Recognition of a Roadblock/LAMTOR2 domain by a minibinder

The target is a Roadblock/LAMTOR2 domain-containing protein from Ferriphaselus, or possibly one domain of it. Its site consists of an exposed β-strand edge and the largely nonpolar helical surface beside it.

Target sequence: MHDDSLRVWRESPVFKAVCRAEMDELRASTPSVQAAIIATADGFDVADVCSDKRYSPARLSAMASSMMALAGAVAKEADYPDCGSLIVESSGGKTIMMSLPGTDGRLVLLVIADNSTPFGMLLMNGRQCAHRIQKRLNLTSDSTN

Starting minibinder, 74 residues: DDDDDDEINIRFIIDDDGKISVKIIANENGEERLLPEFALKDGKFEPIGGPEDIAAKFADTALQLIQAALEFAQ

In silico complex, binder last:
């Protein structure tokens, strides 16, 4: 696997700050959000915003990358090229995982929220966050090339 | 208009009794189609609607995904 861009993203203070700013906007527009994390496909956290120190960004990033890889395998078995999002809902809350568009599954947004926000709104707001990060990533990726 | 790639979206629903159901939604050129819904019973996925041949495609990989999802729900 050629993953030079993954290491650059993981180690870039500017990119980390962009991710945190956009995830903070997600929390501002979506009060149910308790944590949000950007992770690489190989399981490393890039950036996080968490309301509660009980969440381990490193552990959650590793779990999110594993789950999205399994979801991609499910997609291929069903004759689809990819899985765009993975959602876990329970009475205790919602966890949403989604690939950042345009990153070929190499970056994942994980969002943990309580149940006070309707599912459709949480998903829509999460997708907007991922899209805003991807747009700014293109500017960062172009400058590092 | 820039997400014309076909994909699936997977939604796990865990009820208060710990029962798990899975909804898989296919997106084909912007049109959504619900693939059959499944429930986990006695360690096996069983379809609760739709074609049974699709359930066989998901068995082992979906079980691994369910185990990971249960860890998040805790």
């Amino acid at each position: 696997m050629h993953d030079d861009s993954l290491r650059v993203w993981r180690e870039s203070p500017v990119f980390k700050a962009v991710c945190r700013a956009e995830m903070d906007e997600l929390r501002a527009s979506t009060p149910s959000v308790q944590a949000a994390i950007i992770a690489t496909a190989d399981g490393f956290d890039v950036a996080d915003v968490c309301s509660d120190k009980r969440y381990s960004p490193a552990r959650l990033s590793a779990m999110a990358s594993s789950m999205m890889a399994l979801a991609g395998a499910v997609a291929k078995e069903a004759d689809y090229p990819d899985c765009g999002s993975l959602i876990v809902e329970s009475s205790g809350g919602k966890t949403i995982m989604m690939s950042l568009p345009g990153t070929d599954g190499r970056l994942v947004l994980l969002v943990i929220a309580d149940n006070s926000t309707p599912f459709g709104m949480l998903l829509m707001n999460g997708r907007q966050c991922a899209h805003r990060i991807q747009k700014r990533l293109n500017l960062t990726s172009d400058s590092t090339n | 208009d820039d997400d014309d790639d076909d994909e699936i979206n997977i939604r796990f629903i865990i009820d208060d009794d710990g029962k798990i159901s899975v909804k898989i939604i296919a997106n084909e050129n912007g049109e959504e189609r619900l693939l059959p819904e499944f429930a986990l019973k006695d360690g096996k996925f069983e379809p609760i609607g739709g074609p049974e041949d699709i359930a066989a495609k998901f068995a082992d990989t979906a079980l691994q995904l369910i185990q990971a999802a249960l860890e998040f729900a805790q």

The binder's first strand, from Ile8 to Ile14, pairs with the target's edge through backbone hydrogen bonds. Its helix, from Lys57 to Phe72, lies across target residues including Met67, Leu70 and Val74. All structures here, and all judgments of whether a substitution strengthens, weakens or maintains binding, are computed rather than measured. Each design is made from the best design so far, and its substitutions are carried forward only if predicted binding improves.

I13L with Q64E appears inconsequential for predicted binding. In the binder's strand, Leu13 rests against target Glu89, which isoleucine only grazes. In the helix, Glu64 lies on target Leu70 just as the similarly sized glutamine does.

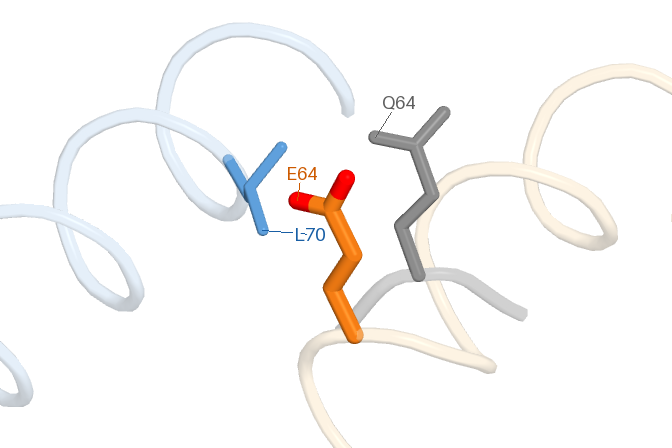
Q64E beside target Leu70, with the old side chain gray, the new one orange and the target's residues blue. Here and below, any dashes link polar atoms that lie close in one sampled model; a bond that most other predictions lack is treated as absent in the text.

Against the starting design, the I8N and F12Y variant loses on predicted affinity. Binder Ile8 nestles among target Val74, Ala75, Tyr80 and Cys83, whereas asparagine finds no lasting contact. Tyr12 leaves target Leu86 and Val88 for Phe119. The binder shifts, and its Ser21 and Lys23 take over backbone pairing with the edge. Added polarity at either nonpolar site could be responsible.

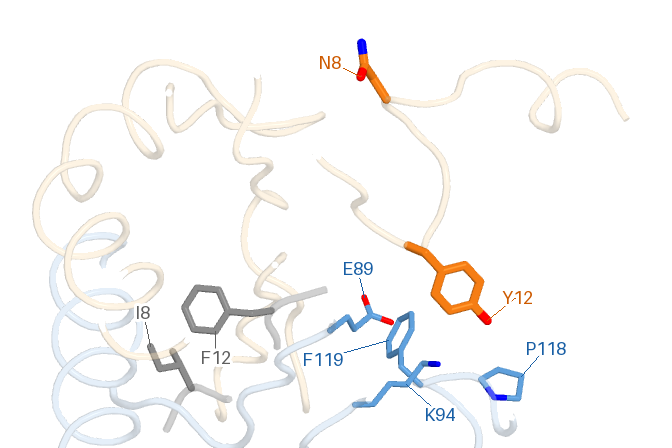
I8N and F12Y with target Glu89, Lys94, Pro118 and Phe119, the old binder laid onto the new pose.

In the model, L35F with K57Y appears to be neutral. Phe35, on the binder's third strand, gains contact with target Ala78 and Tyr80. Tyr57 lies against target Glu77 but gives up lysine's salt bridge to target Asp79, so gain and loss may cancel.

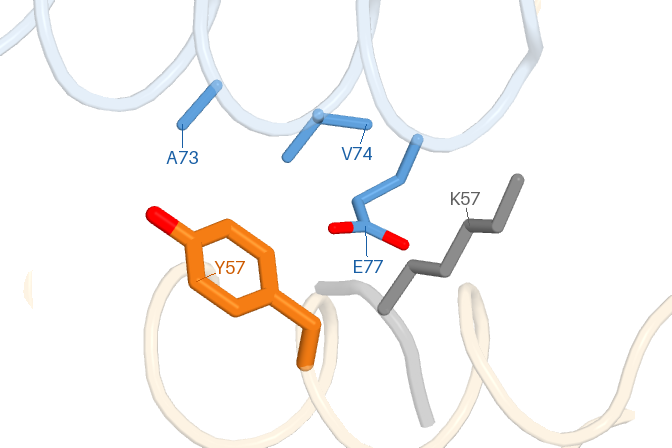
K57Y with target Ala73, Val74 and Glu77, the old binder laid onto the new pose.

R11F with R33F is predicted to matter little for binding. Phe11 still covers target Ile87 and Phe119, without arginine's salt bridge to target Glu89. On the third strand, Phe33 loses a hydrogen bond to target Tyr80. Neither polar link seems essential.

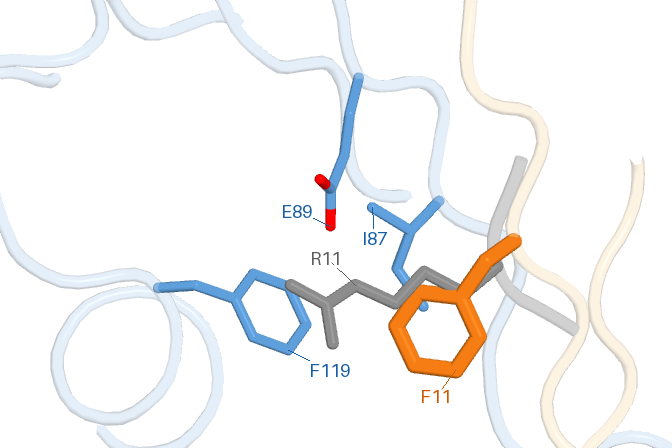
R11F with target Ile87, Glu89 and Phe119.

The I8H and R11N variant trails the best design so far on computed affinity. It has no reliable modelled placement, so its new contacts are unknown. A polar imidazole may fit poorly in the hollow that binder Ile8 fills, while Asn11 lacks arginine's reach and charge.

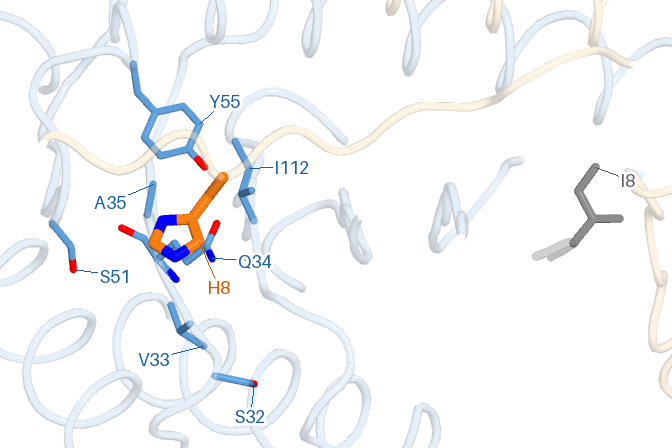
I8H with target Ser32, Val33, Tyr55 and Ile112, the variant laid onto the earlier design's pose.

By calculation, R11N with I14V leaves binding about the same. Asn11 touches target Ile87 and hydrogen-bonds to Glu89. Val14 keeps its backbone bond to that glutamate but loses contact with target Ser90. Tolerance of R11N here points to I8H as the likelier cause of the preceding loss.

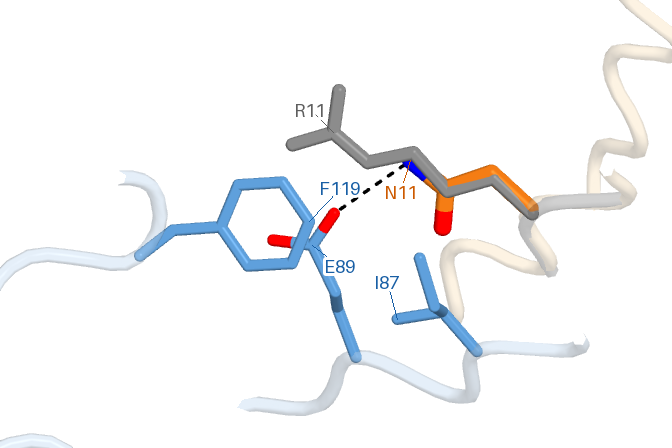
R11N with target Ile87, Glu89 and Phe119.

I8E with F58W appears detrimental to predicted binding, and the binder's position is uncertain. In the original arrangement, Glu8 would bring a charge into nonpolar surroundings, and Trp58 might crowd target Val74 and Ala78, where phenylalanine sits. The two effects cannot be separated.

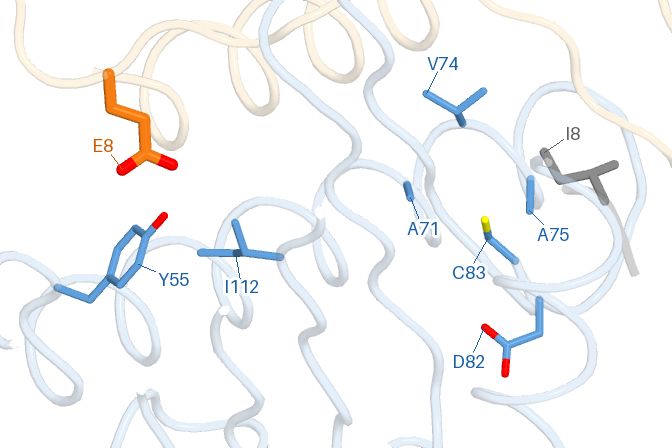
I8E with target Ala71, Val74, Ala75 and Cys83, the variant laid onto the earlier design's pose.

The E7D and R11K variant ties with the best design so far on predicted affinity. Both substitutions conserve charge. Asp7, at the start of the first strand, meets target Gly84, while Lys11 preserves the salt bridge to target Glu89 but no longer reaches Phe119.

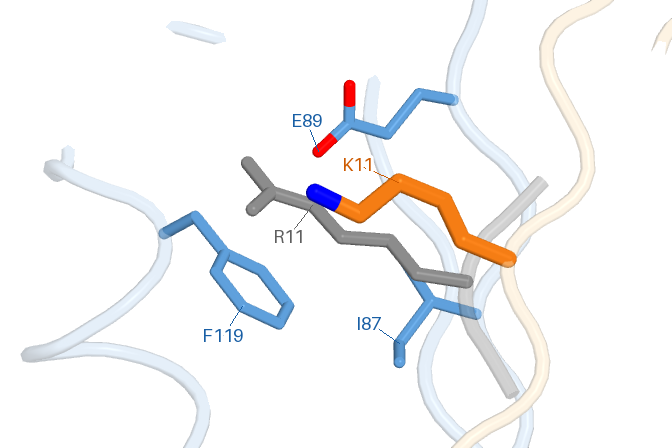
R11K with target Ile87, Glu89 and Phe119.

As modelled, R11M with T61R has little effect on binding. Met11 retains only target Phe119. In the helix, Arg61 keeps target Leu70 but loses threonine's contacts with Ala73, Val74 and Glu77. The contacts do not explain why these losses cost so little.

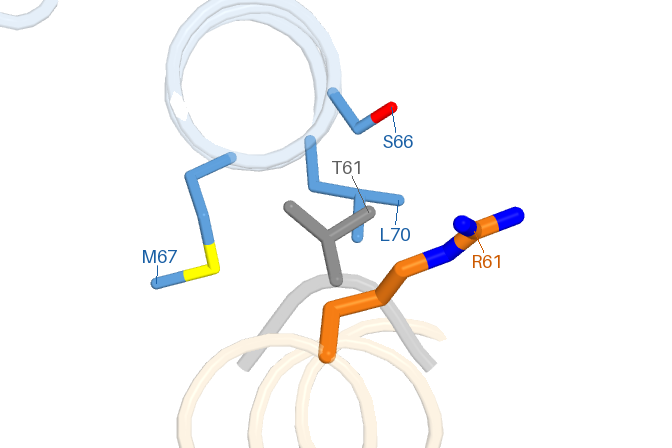
T61R with target Ser66, Met67 and Leu70, the old binder laid onto the new pose.

E7Y with R33I appears immaterial to computed binding. Tyr7, like glutamate, only brushes target Tyr80, Asp82 and Gly84. Ile33 cannot hydrogen-bond to target Tyr80, which again suggests that the bond from binder Arg33 is dispensable.

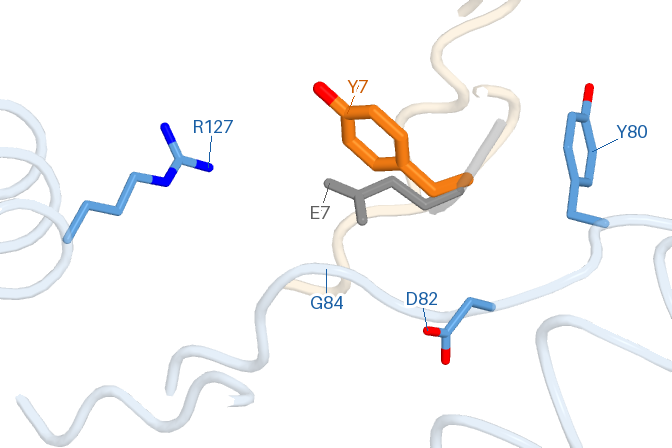
E7Y with target Tyr80, Asp82, Gly84 and Arg127.

The E7R and E71D variant is level with the best design so far on expected affinity. Arg7 gains a salt bridge to target Asp82 and a hydrogen bond to the backbone of Cys83, while the binder's Asp71 stays at the fringe. Polar bonds at a rim compete with water, which may be why they add so little.

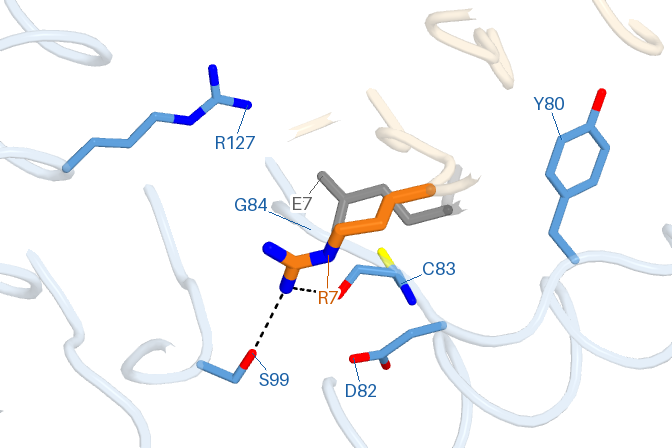
E7R with target Asp82, Cys83, Gly84 and Arg127.

In the model, F12I with F72L appears to boost binding. Ile12 keeps the backbone bonds to target Ile87 and Glu89 and the contact with Leu86, but releases Val88. Near the end of the binder's helix, Leu72 picks up that valine and stays on target Met63, Met67 and Thr95, giving up Leu60 and Leu110. Smaller aliphatic groups may fit together better here, and β-branched isoleucine suits a strand, though neither substitution is tested alone. Both are carried forward.

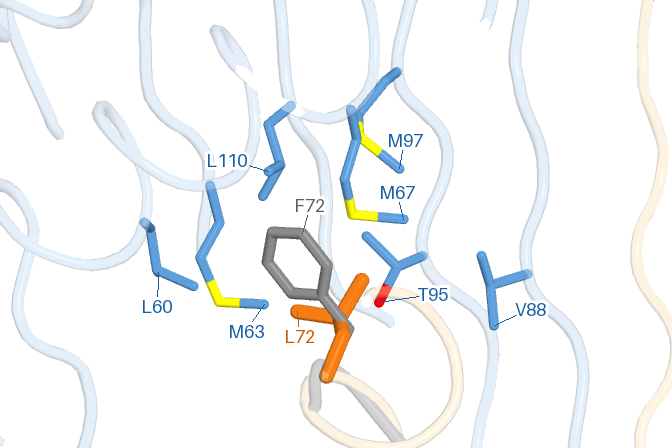
F72L with target Leu60, Met63, Met67, Val88, Thr95 and Leu110.

On this new background, N9D with F45L appears inconsequential for predicted binding. Asp9 retains asparagine's hydrogen bonds to target Ser85 and adds a salt bridge to Arg127, perhaps offset by the cost of shedding water. Binder position 45, on the fourth strand, stays off the interface.

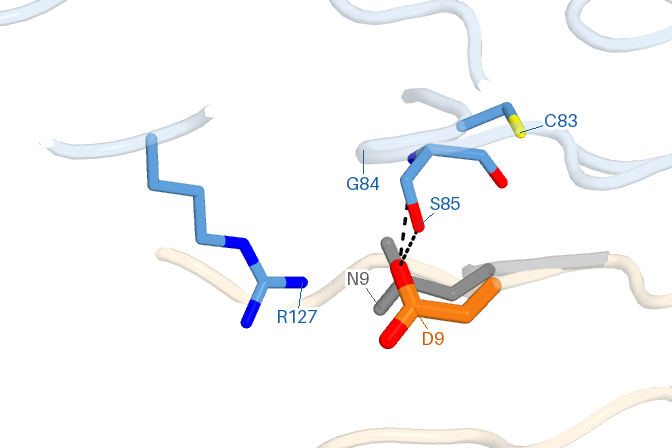
N9D with target Cys83, Gly84, Ser85 and Arg127.

The D1R and E71P variant matches the best design so far on computed affinity. The binder's first residue has no settled partner in either form, and Pro71 skims target Arg59 and Met63 as glutamate does. Binder Ala68 loses touch with target Met67, but a proline so near the helix end probably disturbs little else.

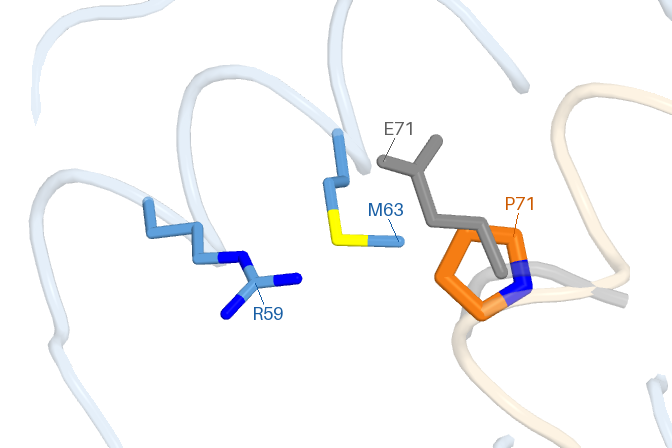
E71P with target Arg59 and Met63.

By calculation, D4S with E28F appears to compromise binding. Binder position 4, in the opening loop, makes no persistent contact before or after. On the second strand, Glu28 both leans on and hydrogen-bonds to target Tyr80, and Phe28 does neither. That loss is the more plausible cause, although D4S cannot be excluded.

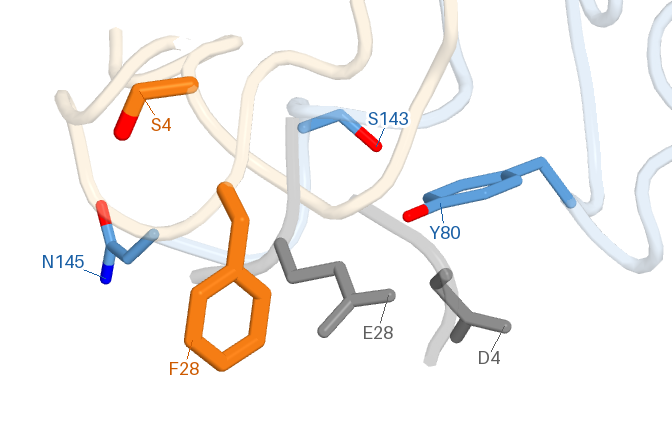
E28F and D4S with target Tyr80, Ser143 and Asn145.

E7P with I12P is predicted to be severely detrimental to binding, and no dependable complex emerges. Before the change, binder Glu7 touches target Gly84, and Ile12 pairs with target Ile87 and Glu89. Proline has no amide hydrogen to donate and distorts strands, so these substitutions probably break the pairing.

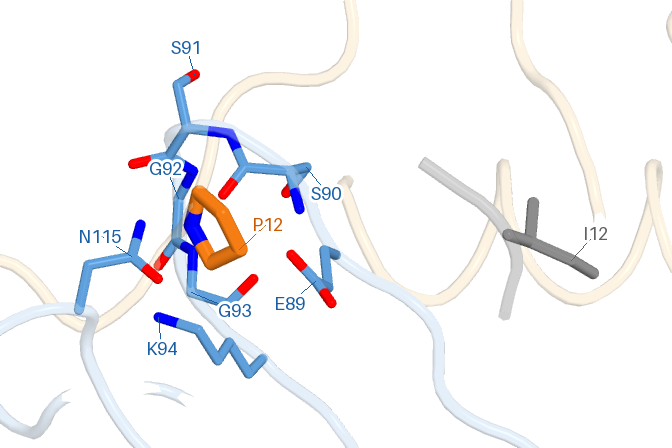
I12P with target Glu89, Ser90 and Ser91, the variant laid onto the earlier design's pose.

The D1T and K57N variant ties with the best design so far on modelled affinity. Thr1 remains unengaged. Lys57, which in this background forms a salt bridge with target Glu77, gives way to an asparagine that scarcely reaches it. Once more, an ion pair at this position seems optional.

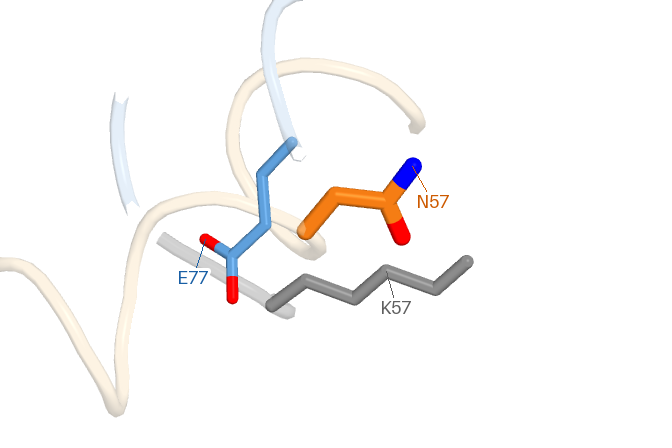
K57N with target Glu77.

In the model, D2R with F58L appears to boost binding greatly, and both are carried forward. Binder position 2 holds no regular contact in either form, and Leu58 meets the same target residues as phenylalanine: Val74, Glu77 and Ala78. Elsewhere, binder Ile12 gains target Val88 and Lys57 bonds to the backbone of target Glu77, while Arg11 and Leu65 lose packing against target Glu89 and Met67, respectively. Leucine may let the helix settle more comfortably, but the contacts do not account for so large a gain, and a charge effect from Arg2 remains possible.

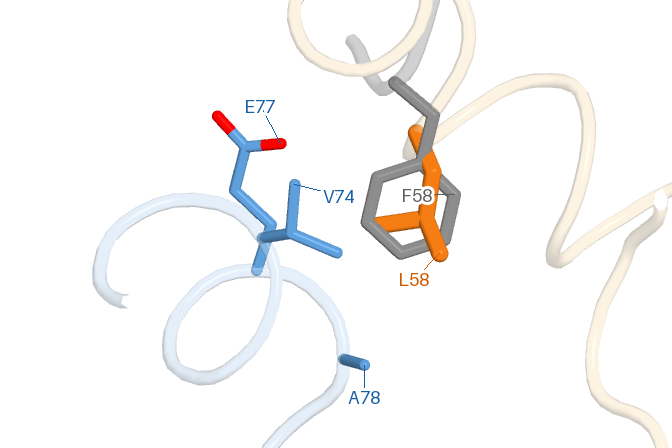
F58L with target Val74, Glu77 and Ala78.

The best design overall carries D2R, F12I, F58L and F72L. It is predicted to bind far better than the start, and its interface is modelled with confidence.

Final sequence: DRDDDDEINIRIIIDDDGKISVKIIANENGEERLLPEFALKDGKFEPIGGPEDIAAKLADTALQLIQAALELAQ

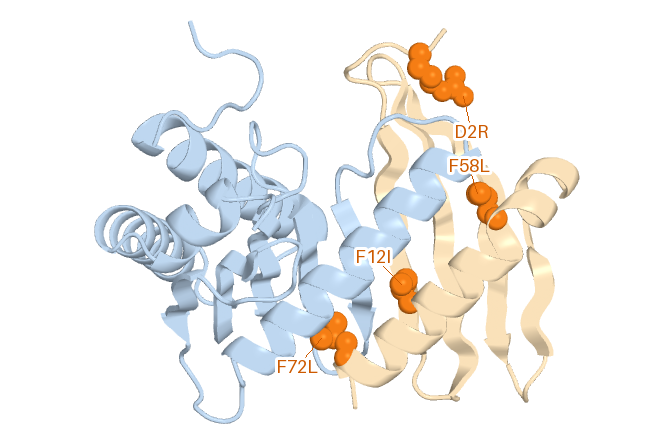
The whole final complex, with the target pale blue, the binder pale orange and the side chains that differ from the start as orange spheres.

The predictions favor a binder whose first strand pairs with the target's backbone from Asp82 to Glu89 and offers nonpolar side chains at positions 8, 10 and 12, all isoleucine in the best design. Alongside it, they favor leucine over phenylalanine at helix positions 58 and 72, facing target Val74 and Met67 respectively, although each of these changes comes paired with another. Binder Leu65 lies between them on target Leu70 and Leu86, and Glu28 seems worth keeping as a hydrogen-bond partner for target Tyr80.

Binder positions 11, 33 and 57 accept varied side chains, as does position 7 with the possible exception of proline, and adding or removing peripheral salt bridges changes predicted binding little. The features to avoid, each seen only alongside a second substitution, are polar or charged residues at position 8, proline in the pairing strand, and possibly tyrosine at 12, phenylalanine at 28 and tryptophan at 58.